# Shaping a nanobody against holo-[acyl-carrier-protein] synthase

The target is holo-[acyl-carrier-protein] synthase from Burkholderiaceae.

Target sequence: MAIYGIGTDIVQVSRVAAVMTRTNGRFAEKVLGPDELRVYHARHARSAARGLAFLATRFSAKEAFSKAIGLGMHWPMTWRALQTLNKPSGEPMVVASGELAEWLDARGITARVTISDERDYAVSFVIAETAQAGAADIAE

Starting nanobody, numbered sequentially along the chain: QLQLVESGGGLVQAGGSLRLSCTASGSYIMIGWFRQGPGKEREFVAYIIRSNGSTYYADSVKGRFTISRDNAKNTLYLQMNSLKSEDTAVYYCAAVVLNGKLLLVWGKGTRVTVSS

Co-folded model of the target and the binder:
Amino acid sequence: MAIYGIGTDIVQVSRVAAVMTRTNGRFAEKVLGPDELRVYHARHARSAARGLAFLATRFSAKEAFSKAIGLGMHWPMTWRALQTLNKPSGEPMVVASGELAEWLDARGITARVTISDERDYAVSFVIAETAQAGAADIAE
Amino acid sequence: QLQLVESGGGLVQAGGSLRLSCTASGSYIMIGWFRQGPGKEREFVAYIIRSNGSTYYADSVKGRFTISRDNAKNTLYLQMNSLKSEDTAVYYCAAVVLNGKLLLVWGKGTRVTVSS
């Protein structure tokens, strides 16, 4: 598998907290996909700090992914279209939906996500890979 | 600035083994190996997360390569077994670091040639 792109992102937890305050909590609903939002609420019920930390990791993963695929936050990339979920093993995995999933499938792109959350920030590292030659990208 | 110094590359016969090393001059968040074969694009090989030691491998090397580290020496290793001609490449150490901002730092690479 050839590297399609690599993306990284860092998010200060305090910045996410400020946006949550400013949006009266609606930021989580705008950013998180449905499965992520369920996990967010479960973590937030344990403590606001745990919910906030989770939100920061998923936000950074979406931003890192957007860089790895070369689109940024432009169609078909949206925050909610890309979820980072955990396998039963605890290993993170990306799940794309809708037009983003179709866009990735058309290019044979798969991605690996790695998250390192620290006390004050979250860091995400995404490797996008493809088996396809660059001929399809050239034609675009 | 973080520096990464690779060593251990060389010529080896197919079916043989080789161990690569990468010494880091400072702290990192994630560190791993990538490679670029002749006329090919750069590929992911393996990496480790510093905080919990979790490891990840490309499918093409699973079961043959083992990534590990010696924290006392701040050194990353790649044990390569059952080598194939397709493993011929320049192997790069790369790390994600926080130095005021988030950076992806690359080593200069070490050449591995697998002869038949």

All structures here are predictions, and every verdict on binding is computed from their interfaces rather than measured.

## The first binding loop and the target's strands

The first design swaps M30F in the nanobody's first binding loop, CDR1, and the predicted effect is positive. Methionine rests against the target's strand residues T114, V123 and F125. Phenylalanine keeps those partners and also reaches I115 and S116, so its broad, rigid ring probably covers this surface better than a flexible chain does. This design becomes the current lead.

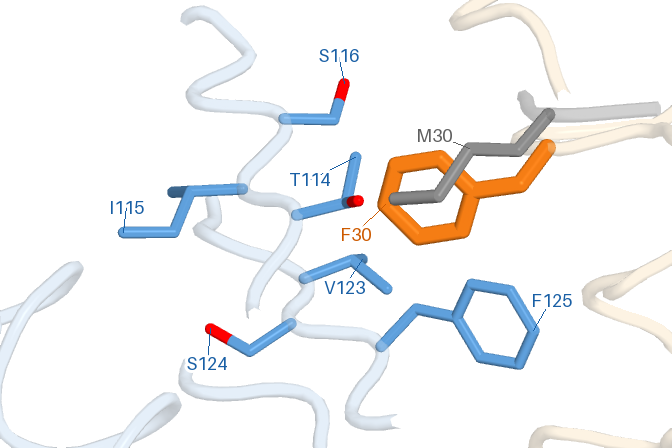
M30F, with the old side chain in gray, the new one in orange, and target residues including T114, V123 and F125 in blue. Dashes in these pictures mark polar contacts in a single prediction; the text follows the consensus of the predictions, so the two can differ.

Pairing F30N with I49L, in CDR2, is computed to be strongly unfavorable. In the current lead, both binder positions touch the target's T114, but the variant cannot be placed reliably on the target. Losing the ring is a plausible cause, though this design cannot separate the two swaps. Neither is kept.

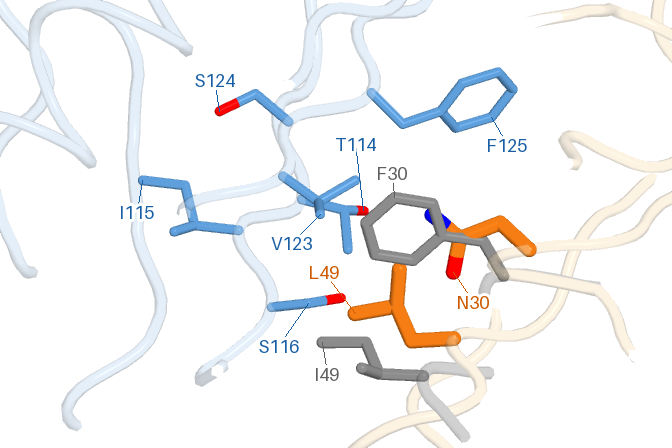
F30N and I49L, shown with target residues T114 to S116 and V123 to F125.

F30S alone also has a large negative predicted effect. The ring's spread across the target's strands gives way to an uncertain binding arrangement. Serine is small and polar, which suggests that this site needs substantial nonpolar surface. F30 stays.

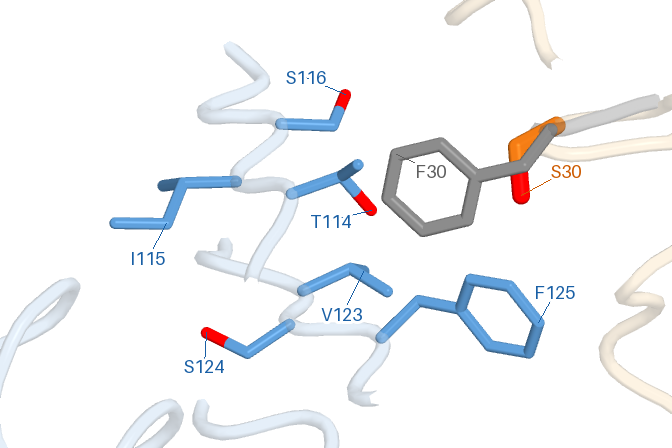
F30S beside target residues including T114, S116, V123 and F125.

## The flanking contacts and CDR3

The next design combines Y47G, at the edge of CDR2, with L104R in CDR3, and is computed to be highly unfavorable. Y47 hydrogen-bonds to the target's T114 and lies against T114, F125 and I127, while L104 touches the target's I6. With one side chain removed and the other made charged, no dependable complex emerges. Either swap could be responsible, and both are dropped.

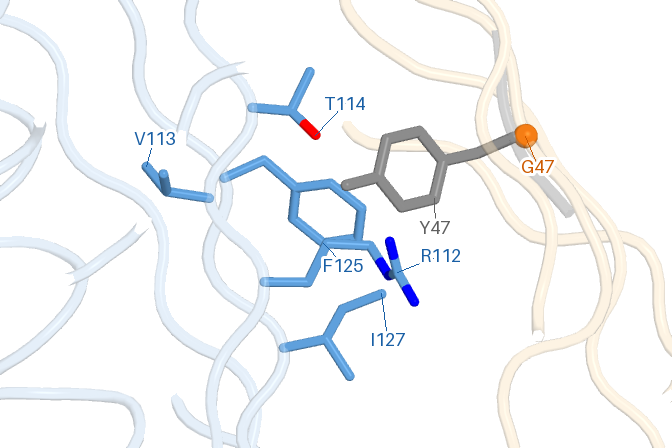
Y47G, with the variant laid onto the earlier design's pose, near target residues T114, F125 and I127.

For L104D by itself, the predicted effect is sharply negative. Leucine offers the target's I6 a hydrophobic partner, whereas with aspartate the nanobody has no well-defined placement. The cost of pulling a charged group out of water and against isoleucine is a likely reason.

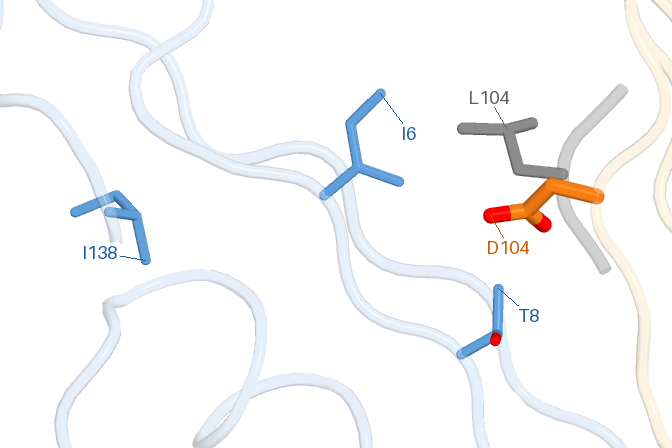
L104D with target residues I6, T8 and I138.

L104K supplies the opposite charge and is likewise computed to be very unfavorable. Again, the model with leucine against the target's I6 has no convincing successor. Since both signs of charge fare badly, the position appears to need hydrophobic character, and L104 is retained.

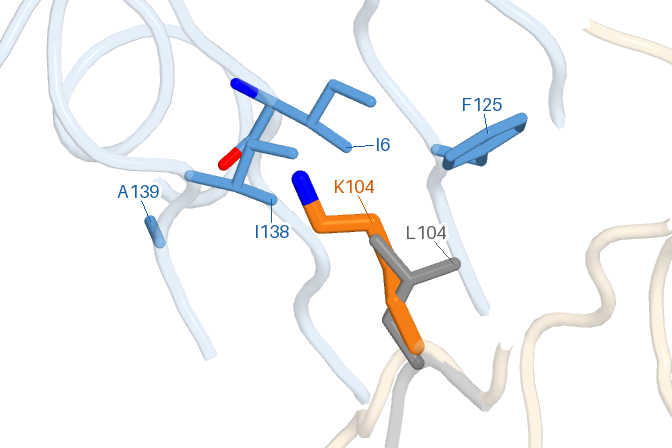
L104K, overlaid on the earlier design's pose, with target residues I6, F125, I138 and A139.

Elsewhere in CDR3, L98N is computed to be roughly neutral. Leucine sits against the target's I10, which asparagine only grazes, while the binder's W106 picks up a contact with the target's I6. The I10 contact may be dispensable, or the new one may compensate. The current lead keeps L98.

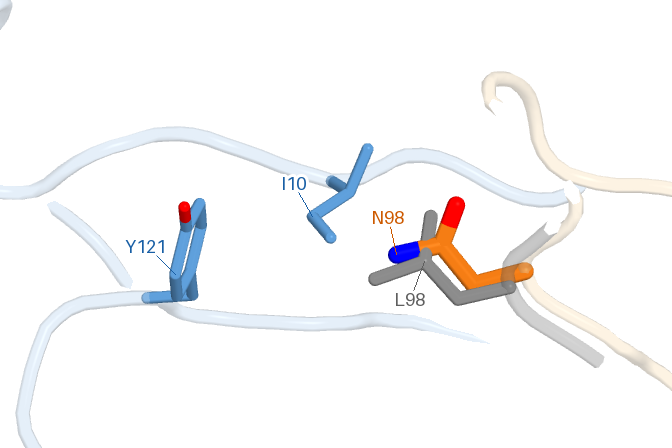
L98N next to target residues I10 and Y121.

## Side-chain shape in CDR1 and CDR3

F30W enlarges the CDR1 ring, and its predicted effect is negative. Phenylalanine lies across the patch around the target's T114 and F125, but tryptophan yields no trustworthy arrangement. The setback is smaller than with serine, so a larger aromatic may preserve some useful character while fitting less well. It is not adopted.

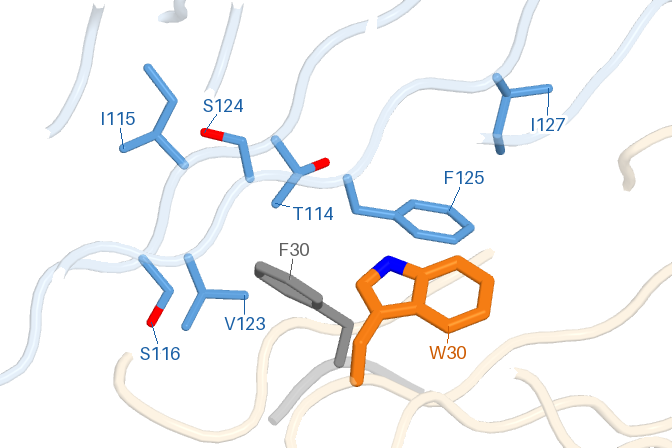
F30W among target residues including T114, V123, F125 and I127.

Together, F30Y and L98M are computed to be unfavorable. Tyrosine covers much the same patch as phenylalanine, trading the target's I115 for S124, and hydrogen-bonds to the backbone of T114, S116 and V123. Methionine still touches the target's I10, and the binder's Y56 now meets T114. Extra hydrogen bonds evidently do not guarantee a better design, and the contacts do not reveal which swap is costly. Both are set aside.

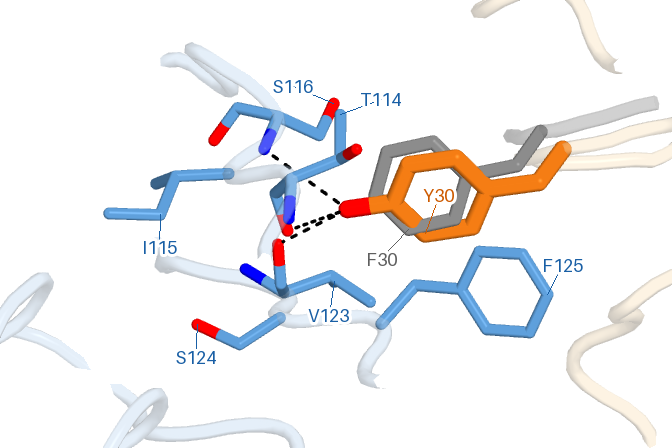
F30Y with target residues T114 to S116 and V123 to F125.

On its own, L98M also has a negative predicted effect. Both leucine and methionine contact the target's I10, and the binder's W106 gains the target's I6, so the contacts leave the decline unexplained. This swap could account for the previous result, which leaves the effect of tyrosine at position 30 unresolved. L98 remains.

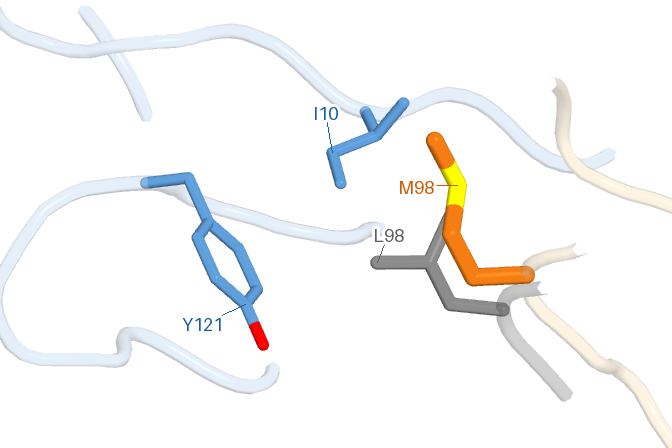
L98M beside target residues I10 and Y121.

At the neighboring CDR3 position, the predicted effect of N99G is negligible. Neither asparagine nor glycine makes lasting contact with the target, consistent with a side chain that contributes little to the interface. The current lead is unchanged.

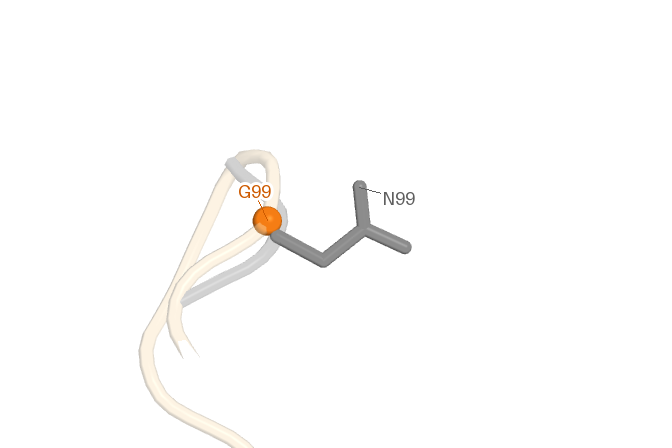
N99G, with no target residue close enough to be drawn.

Combining L98N with L102R is computed to be strongly unfavorable. In the current lead, L98 touches the target's I10, and L102 nestles against its T8, D9, I10 and V123. The variant has no reliable docking position. Because L98N alone changes little, suspicion falls on arginine, whose long, charged side chain probably suits this partly hydrophobic site poorly. Both leucines stay.

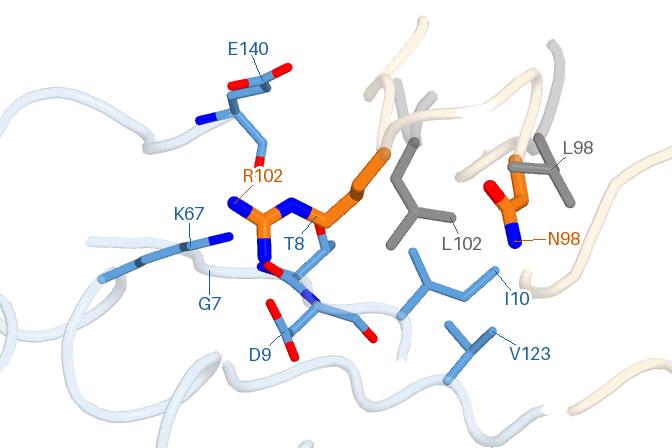
L102R and L98N, laid onto the earlier design's pose, with target residues including T8, D9, I10 and V123.

## The edge near the target's D117

S51Q, in CDR2, is computed to be favorable. Serine hydrogen-bonds to the target's S116, whereas glutamine bonds to the backbone of D117. Its longer reach may let the amide meet that strand with better geometry. This design, carrying F30 and Q51, becomes the current lead.

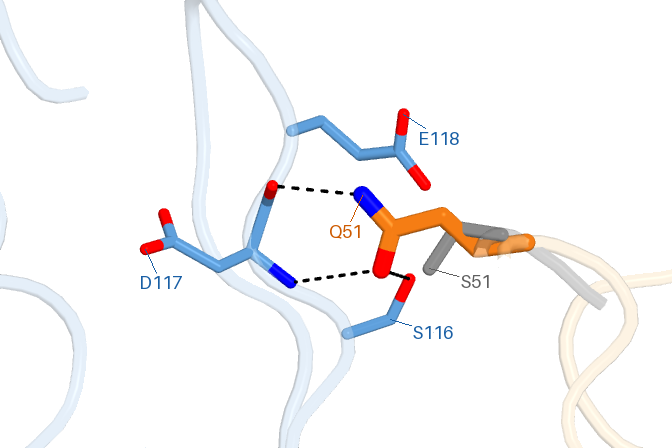
S51Q with target residues S116, D117 and E118.

For I29N in CDR1, the predicted effect is negative. Isoleucine presses against the target's V123, while asparagine merely brushes E118, Y121 and V123. These glancing contacts seem a poor substitute for a snug hydrophobic pairing, and I29 is kept.

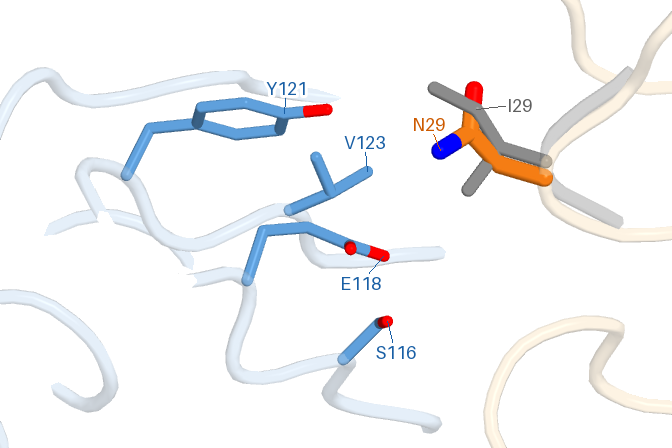
I29N near target residues S116, E118, Y121 and V123.

## Around the target's T114 and F125

Swapping I49V in CDR2 along with V96N in CDR3 has a positive predicted effect. Isoleucine leans on the target's T114, but the shorter valine only skims T114, I115 and S116. At position 96, asparagine keeps valine's contact with the target's F125 and gives up T8. Meanwhile, the binder's Y56 gains the target's P92, and its F34 loses the target's I6.

The nanobody may be settling slightly differently, but the contacts offer no clear explanation, and neither swap can take the credit alone. Both join the current lead.

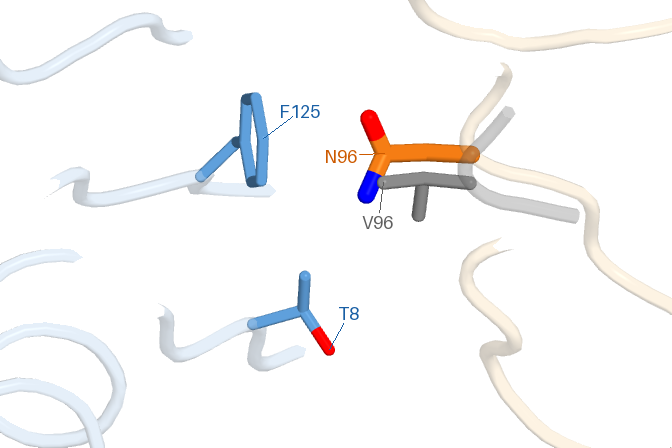
V96N with target residues T8 and F125.

N96Y is computed to be severely unfavorable. Asparagine fits against the target's F125, but with tyrosine the complex becomes uncertain. Since both valine and asparagine are accommodated here, excess bulk is the likeliest problem. N96 stays.

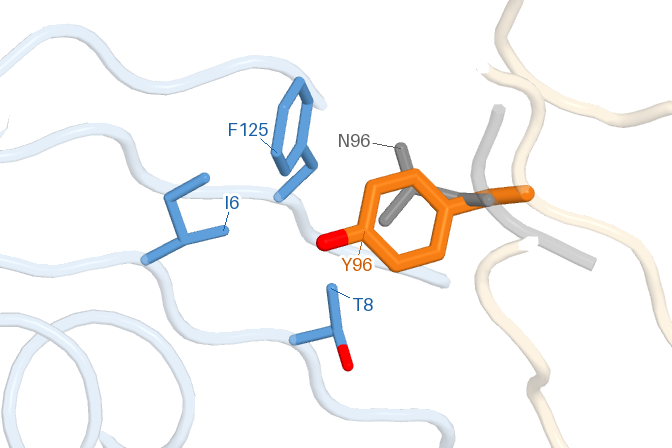
N96Y beside target residues I6, T8 and F125.

## The whole interface

The best design overall carries M30F, I49V, S51Q and V96N. It is computed to be far more favorable than the starting nanobody, and its interface is predicted with confidence.

Final sequence: QLQLVESGGGLVQAGGSLRLSCTASGSYIFIGWFRQGPGKEREFVAYIVRQNGSTYYADSVKGRFTISRDNAKNTLYLQMNSLKSEDTAVYYCAANVLNGKLLLVWGKGTRVTVSS

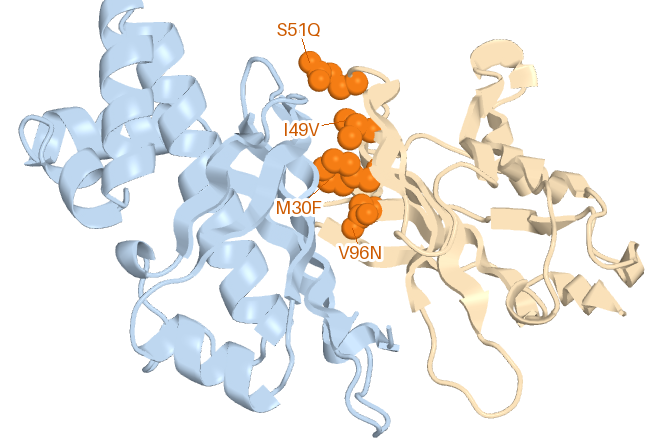
The whole final complex, with the target in pale blue, the binder in pale orange, and side chains that differ from the start as orange spheres.

Against this target, the predictions favor a binder that covers the strands with well-fitted hydrophobic side chains. Phenylalanine is the best-supported choice at binder position 30, facing the target's T114 to S116, V123 and F125. Around it, the predictions favor isoleucine at 29 against V123, leucine at 104 against I6, and probably leucine at 102 along T8 to I10. The binder's F34, F44, Y47 and Y56 extend the modelled footprint, and its R42 pairs backbone to backbone with the target's I3, though none of these is tested individually.

Polar side chains have a place too. Glutamine at binder position 51 is favored where it reaches the target's D117 backbone, and a compact asparagine at 96 is favored together with valine at 49. Position 99 tolerates glycine, while 98 accepts asparagine better than methionine. The predictions argue against a small polar residue or tryptophan at 30, asparagine at 29, a bulky ring at 96, and charge at 104 and probably 102.